# Changing a nanobody against a PD(D/E)XK endonuclease domain

A histidine, set just after a proline in a surface loop, is the landmark of this site. The target is a PD(D/E)XK endonuclease domain-containing protein from Acidobacteriota. However plausible they look, all structures and binding effects here are computed, not measured.

Target sequence: MNELAMKIKHAKRRGEWAELRFMAAAAEQGLAVTKPWGEVEHYDFVVEHRAHFVRVQVKSTGFKDRGGYSCSVRGSQGAYVGDPFDFVVVYVVPEDVWFIIPEEIVRGRRSVALYPHLKKSKYRRYLGAWELLRASV

Starting nanobody: QVQLVESGGGLVQAEGSLRLSCLVSGDVSRIYSMGWYRQAPGKQREFVARINSDGSTSYADSVRGRFTISKDNSKKTLYLQMGSLQPEDTAVYYCRLLADALYWGQGTQVTVSS

Computed backbone of the complex, before any changes:
């Protein structure tokens, strides 16, 4: 029985849960996470590693359709203007895995389709790619 | 094609031990982590243990101190040494590989009798 996504039916609660999951996962990756004060930002966290700072928006998905997982990535006004965040990170709940996706890759899209099990898919290189949030050596 | 084949499951008495193995066949690149999950009847699949590419490990609280994850890169094999087994450890155990894609094994049954 795939109960996790069904147990969290309220979109707002599911978003808050996904943020908590991200904080725990990022800590395991050695990343510091800071949540901005206020409600006007287009990102949920600032992630820091060795004085490298990135702004991250957190999403989750649990709905499987045609072998993939669809996740909305648009803002309320469609395509973002300016520099709203550096990454969107998507938790695929049934698979317990994250996609770490640069904002420019999803810029202008309404949604993304994620296929954790496929070697050849549009977002494959972002599967589990926590190194993208770290300072370059 | 990449396949994960678990072995080593079976019936064991409480306080007993088992060692699970997971053989990775096929070509795999960009290994981020390998791990074990388990699913008891009527429950969701849950995390058990993980070993990352840098060798660091993580364990679920319920198995910490009793289970040990390890790997042998030359044999392309992941292990789970399970000690002090209890009836609540009864489940199907799945091998998981996060690499160029996410791979799951078919599972091996572990049954712990009292």
């Amino acid at each position: 029985m795939n109960e996790l996504a069904m147990k969290i039916k309220h979109a707002k609660r599911r978003g808050e849960w996904a943020e908590l999951r991200f904080m725990a996962a990022a800590a395991e990756q050695g990343l510091a996470v800071t949540k901005p004060w206020g409600e006007v930002e287009h990102y949920d966290f600032v992630v820091e590693h060795r004085a490298h700072f990135v702004r991250v928006q957190v999403k989750s998905t649990g709905f499987k359709d045609r072998g993939g997982y669809s996740c909305s990535v648009r803002g309320s006004q469609g395509a973002y203007v300016g520099d709203p965040f550096d990454f969107v990170v998507v938790y695929v709940v049934p698979e317990d895995v994250w996609f770490i996706i640069p904002e420019e890759i999803v810029r202008g899209r309404r949604s993304v389709a994620l296929y954790p099990h496929l070697k050849k898919s549009k977002y494959r290189r972002y599967l589990g790619a926590w190194e993208l949030l770290r300072a370059s050596v | 094609q990449v396949q994960l084949v678990e072995s080593g499951g079976g019936l064991v008495q409480a306080e007993g031990s088992l060692r699970l193995s997971c053989l990775v066949s096929g070509d795999v690149s960009r290994i981020y982590s390998m791990g074990w999950y388990r699913q008891a009847p009527g429950k969701q699949r849950e995390f058990v243990a993980r070993i990352n590419s840098d060798g660091s490990t993580s364990y679920a609280d319920s198995v910490r101190g009793r289970f040990t994850i390890s790997k042998d890169n030359s044999k392309k094999t992941l292990y789970l040494q399970m000690g002090s087994l209890q009836p609540e450890d009864t489940a199907v155990y799945y091998c998981r590989l996060l690499a160029d894609a996410l791979y799951w094994g078919q599972g091996t049954q572990v049954t712990v009798s009292s």

Numbering is sequential along each chain, not by an antibody scheme. Each candidate is compared with the parent sequence, the best design so far.

## Ala101Gly and Tyr103Thr

With Ala101Gly and Tyr103Thr included, the binder is predicted to fall far behind the parent sequence. In its CDR3 loop, Ala101 rests against the target's His117, while Tyr103 grazes Lys119. The candidate has no reliable pose, and this pair cannot tell us which change is responsible.

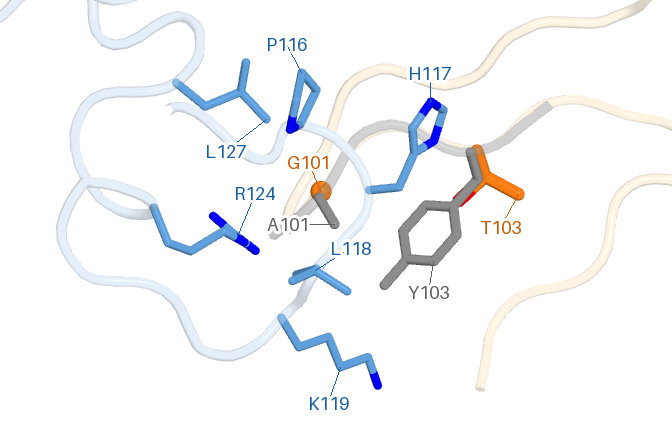
Ala101Gly and Tyr103Thr near the target's His117 and Lys119, with old side chains gray, new ones orange and target residues blue. These views use one predicted model apiece and draw its polar contacts as dashes; the text counts only contacts that most of the models share.

## Arg96Lys

Arg96Lys modifies CDR3, and predicted affinity falls. Lysine keeps arginine's hydrogen bonds to the target backbone at Glu95 and Asp96. The cost may lie elsewhere: the binder's Tyr32 lets go of the target's Glu131, and Ala101 leaves His117.

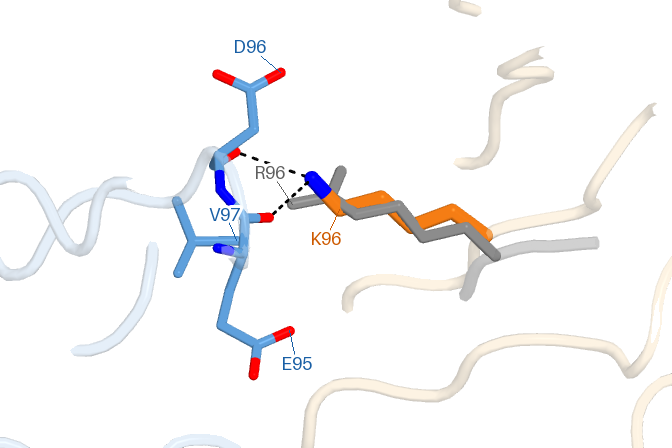
Arg96Lys beside the target's Glu95, Asp96 and Val97.

## Leu102Thr and Tyr103Trp

What Leu102Thr and Tyr103Trp do is sharply reduce predicted binding. The binder's Leu102 nestles among the target's Glu95, Val97, Pro116 and His117, and its backbone hydrogen-bonds to the last two. No dependable pose emerges. Small, polar threonine may fill that space poorly, although the tryptophan could also contribute.

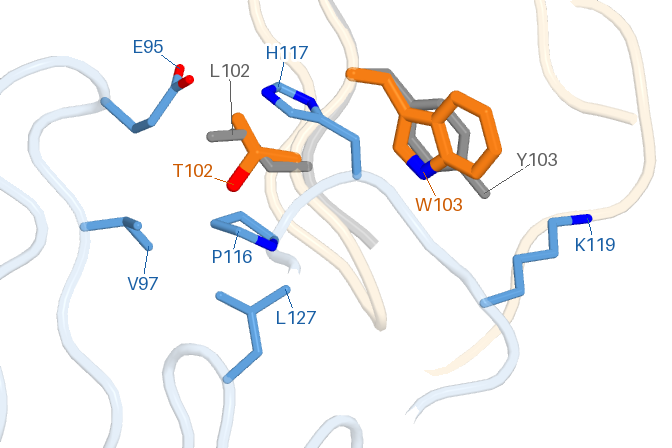
Leu102Thr and Tyr103Trp, overlaid on the parent's pose, near the target's Val97, Pro116, His117 and Lys119.

## Ser53Gly

The modelled interaction between the target and the Ser53Gly candidate is essentially unaffected. Neither residue at this CDR2 position keeps in touch with the target, so the parent sequence stays.

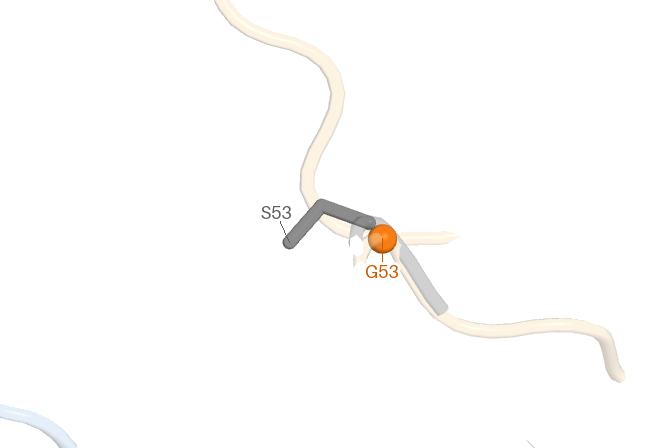
Ser53Gly, with no target residue close enough to draw.

## Arg30Ile

With Arg30Ile in CDR1, the binder is expected to track the parent sequence closely. Arginine hydrogen-bonds to the backbone of the target's Arg125 but lies near the like-charged Arg124, so removing it may trade a bond for relief from repulsion. The binder's Tyr32 also loses Glu131, while Ala101 gains Lys119. Arg30 stays.

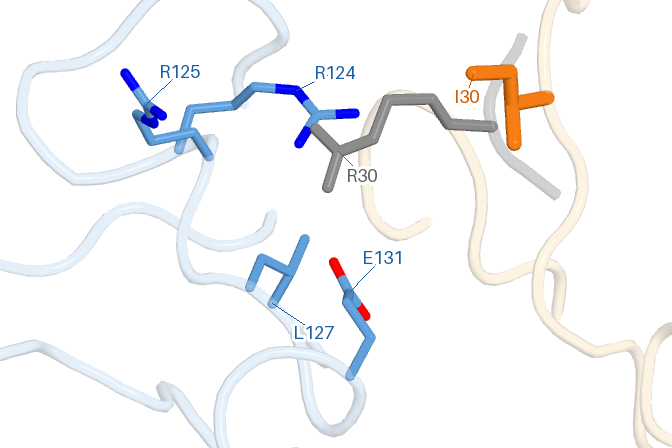
Arg30Ile near the target's Arg124, Arg125 and Glu131.

## Ala101Ser

Ala101Ser adds a hydroxyl to CDR3, and predicted affinity drops steeply. Serine replaces packing against the target's His117 with hydrogen bonds to the backbone of Pro116 and His117. Meanwhile, the binder's Asp100 loses Lys119 and Leu102 loses Val97. New hydrogen bonds apparently cannot repay the lost packing.

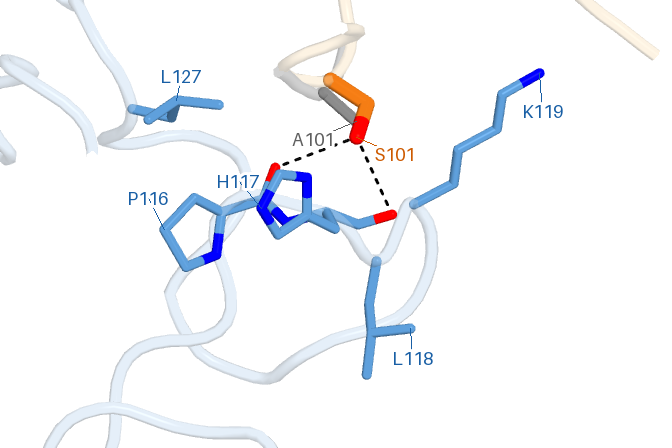
Ala101Ser beside the target's Pro116 and His117.

## Ala101Gly

What Ala101Gly does alone is greatly weaken predicted binding, leaving no trustworthy pose. Glycine removes the methyl group that meets the target's His117 and may loosen the loop. This change would suffice to explain the result of its earlier pairing with Tyr103Thr.

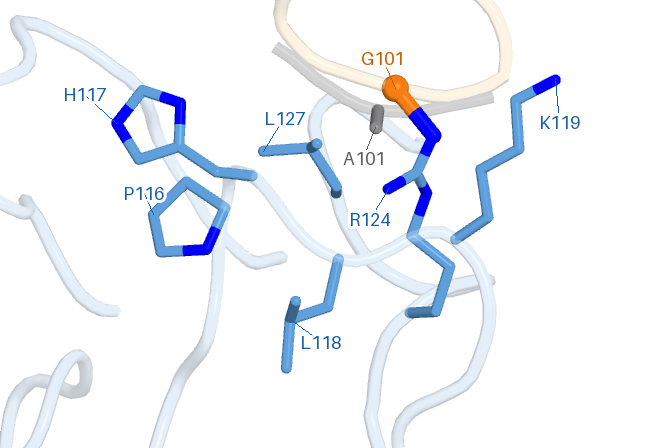
Ala101Gly beside the target's His117 and Lys119.

## Leu102Ile

For the Leu102Ile candidate, the computed interaction suffers badly. Isoleucine still meets the target's Glu95, Val97 and Pro116, but loses both packing and hydrogen bonding with His117. The binder's Tyr32 also loses Glu131, and new contacts from Arg50 to the target's Asp96 and Tyr103 to Lys119 do not compensate. Isoleucine branches closer to the backbone than leucine, so shape probably matters here.

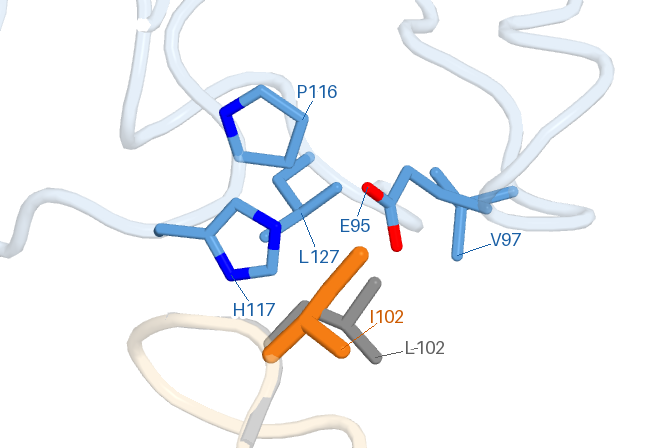
Leu102Ile among the target's Glu95, Val97, Pro116 and His117.

## Tyr32Gly

As long as it carries Tyr32Gly, the binder is predicted to underperform the parent sequence by a wide margin. The CDR1 tyrosine hydrogen-bonds to the target's Glu131; with glycine, no pose is convincing. Arg30Ile lost that bond at no net cost, so missing bulk or added flexibility is the likelier cause.

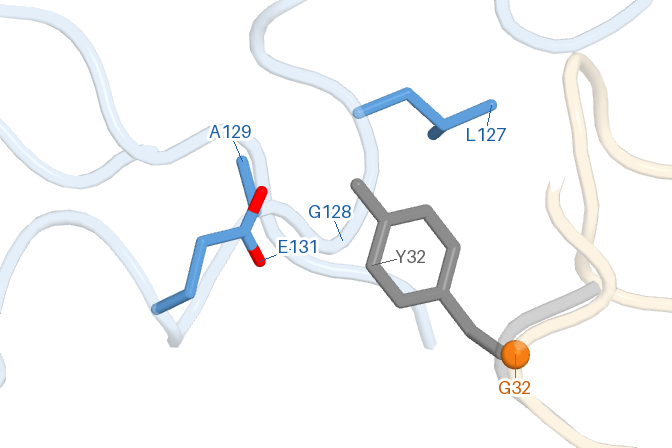
Tyr32Gly, overlaid on the parent's pose, near the target's Leu127, Gly128 and Glu131.

## Tyr32Gln

Through Tyr32Gln, predicted affinity rises. Glutamine gives up the target's Glu131, instead hydrogen-bonding to the backbone of Leu127 and lying against Gly128. A flexible, polar side chain seems well suited to this exposed backbone. The candidate becomes the parent sequence.

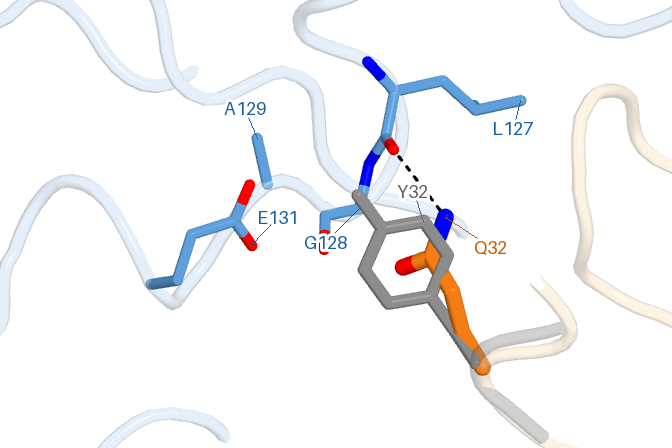
Tyr32Gln beside the target's Leu127, Gly128 and Glu131.

## Ser58Gly

Ser58Gly basically leaves predicted binding as it was. This CDR2 serine only brushes the target's Glu28, so glycine, which makes no lasting contact, gives up little. The change is not kept.

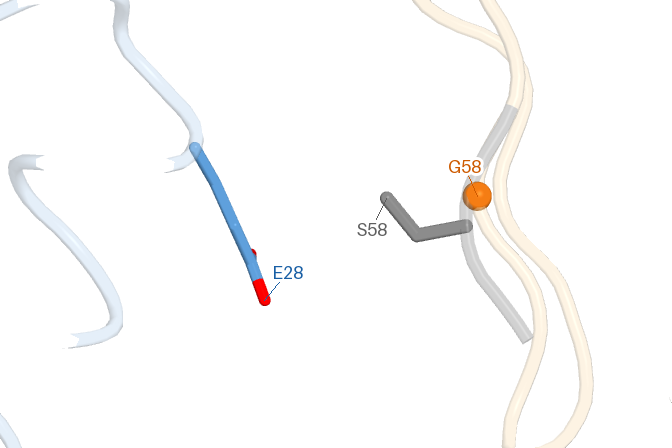
Ser58Gly near the target's Glu28.

## Arg96Lys and Ala101Ile

With Arg96Lys and Ala101Ile together, the modelled interaction benefits. Lysine preserves the bonds to the target's Glu95 and Asp96 backbone, while isoleucine extends alanine's packing from His117 to Lys119 and Arg124, whose long side chains offer nonpolar surface. The binder's Arg30 escapes Arg124 and bonds to the Leu127 backbone, and Trp104 packs against Glu95.

Isoleucine is a tempting explanation, since Arg96Lys alone lowered predicted affinity in an earlier parent, but it is never tested alone. Both changes carry forward.

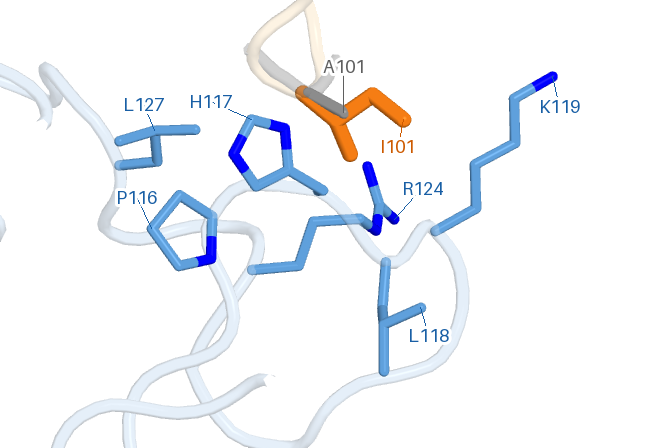
Ala101Ile among the target's His117, Lys119 and Arg124.

## Ser33Asn

With Ser33Asn included, the binder is expected to outbind the parent sequence. Neither side chain at this CDR1 position holds a steady contact with the target, so the contacts do not explain the gain. Asn33 joins the parent sequence.

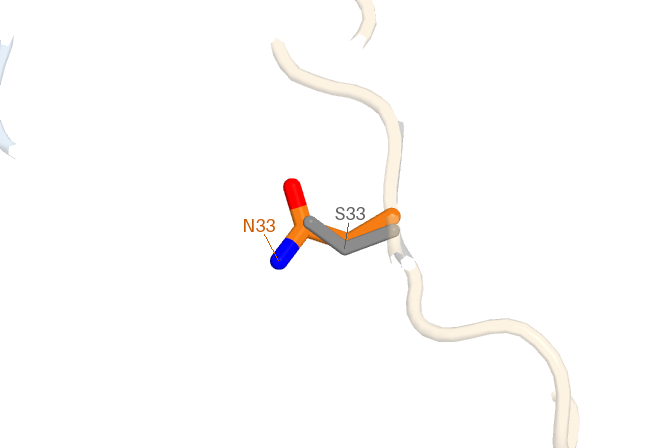
Ser33Asn, with no target residue near enough to show.

## Gln32Lys

Gln32Lys modifies CDR1, and predicted affinity holds steady. Lysine keeps the hydrogen bond to the target's Leu127 backbone and exchanges packing on Gly128 for a bond to its backbone. The binder's Arg50 gains a salt bridge to the target's Asp96, while Arg30 loses the one it now makes with Glu131. These trades seem to balance, and Gln32 stays.

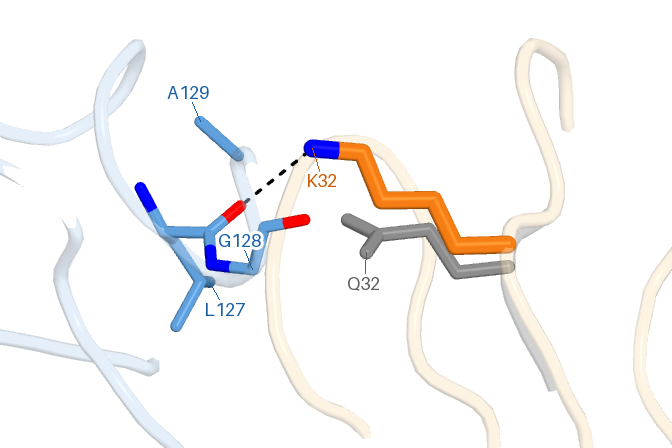
Gln32Lys beside the target's Leu127, Gly128 and Ala129.

## Arg50Leu and Tyr103Trp

What Arg50Leu and Tyr103Trp do is cut predicted binding severely. Leucine in CDR2 cannot replace arginine's salt bridge to the target's Glu28, while tryptophan, like tyrosine, only skims Lys119. The lost charge pair is the likelier cause, though neither change is isolated.

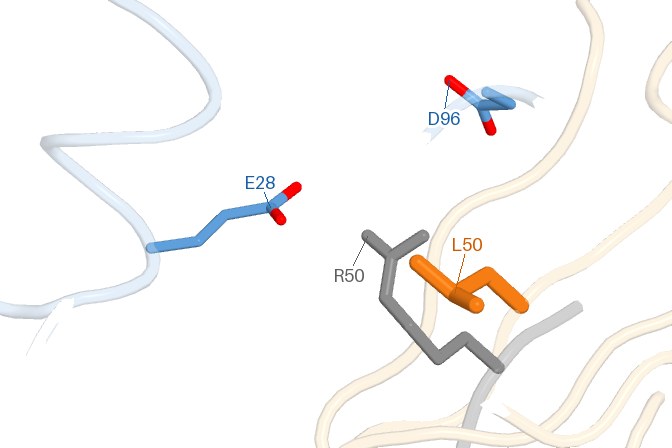
Arg50Leu near the target's Glu28 and Asp96.

## Ile101Asn and Leu102Gly

For the candidate with Ile101Asn and Leu102Gly, the predicted interaction suffers heavily, and no credible pose is found. In the parent sequence, these neighbours together cover the target's Glu95, Val97, Pro116 through Lys119, and Arg124. A polar amide and a glycine presumably strip away too much nonpolar surface, though their shares cannot be separated.

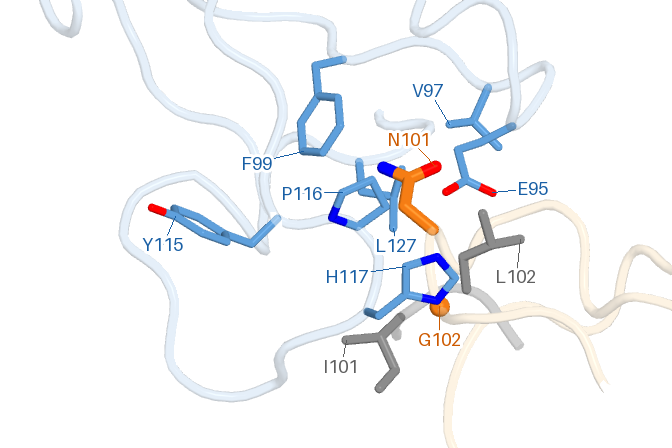
Ile101Asn and Leu102Gly, overlaid on the parent's pose, near the target's Val97, Pro116 and His117.

## Asp100Glu

With Asp100Glu in CDR3, the binder is predicted to stay level with the parent sequence. Aspartate scarcely reaches the target's Lys119, Arg124 and Leu127, whereas the longer glutamate forms salt bridges with the first two. However, the binder's Arg30 loses its bridge to Glu131, and exposed charge pairs often add little in water. Asp100 stays.

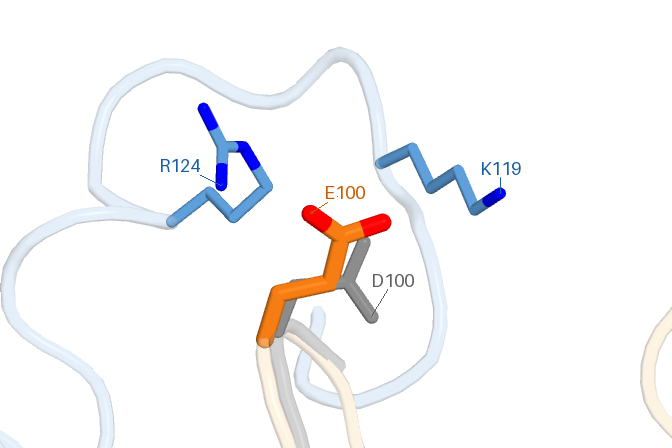
Asp100Glu beside the target's Lys119 and Arg124.

## Lys96Met

Through Lys96Met, predicted affinity falls a long way. Methionine has similar length but cannot donate lysine's hydrogen bonds to the target backbone at Glu95 and Asp96. The pose shifts, and the binder's Arg30 loses Glu131. The charged tip, which arginine also offers, appears to anchor the binder.

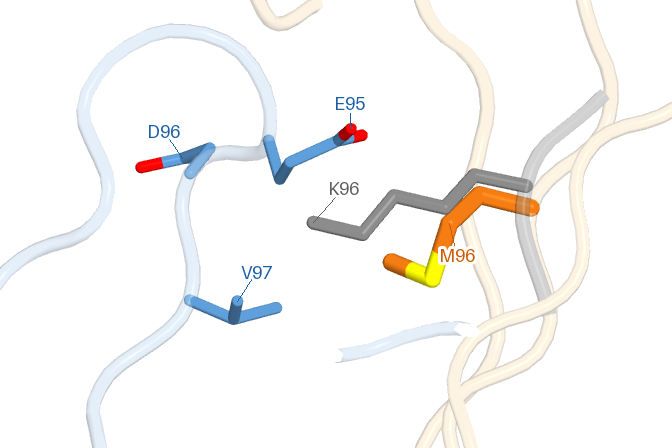
Lys96Met beside the target's Glu95, Asp96 and Val97.

## What this target wants from a binder

The best design carries Tyr32Gln, Ser33Asn, Arg96Lys and Ala101Ile. It is predicted to bind far better than the starting nanobody, with a confidently modelled interface.

Final sequence: QVQLVESGGGLVQAEGSLRLSCLVSGDVSRIQNMGWYRQAPGKQREFVARINSDGSTSYADSVRGRFTISKDNSKKTLYLQMGSLQPEDTAVYYCKLLADILYWGQGTQVTVSS

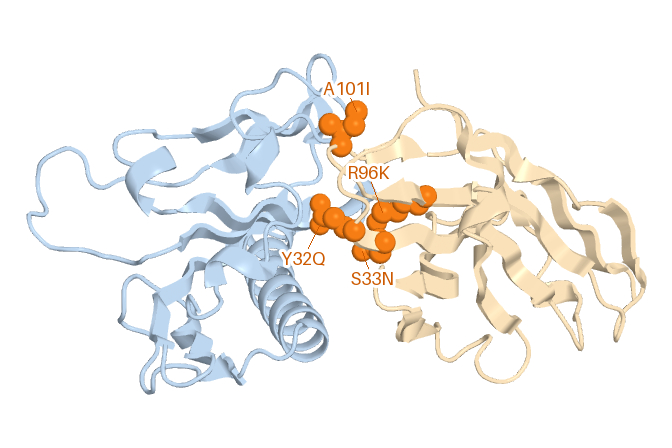
The final complex, with the target pale blue, the binder pale orange and side chains that differ from the start as orange spheres.

The predictions favor a nonpolar pair in CDR3: Ile101 against the target's His117, Leu118, Lys119 and Arg124, and specifically leucine at 102, against Glu95, Val97, Pro116 and His117. Around it, they favor a positive hydrogen-bond donor at binder position 96, glutamine or lysine at 32 to reach the Leu127 backbone, and probably arginine at 50 for Glu28. Asn33 is favored for reasons that remain unclear.

The binder's Tyr37, Leu98 and Trp104 also support the interface, meeting the target's Asp96, Val97 and Leu127, and Glu95 respectively, but are never varied. Positions 30, 53, 58 and 100 tolerate the changes tried.

The predictions argue against glycine at 32 or 101, serine at 101, isoleucine at 102 and methionine at 96. Around the target's histidine, they favor close, well-shaped packing over extra polar bonds.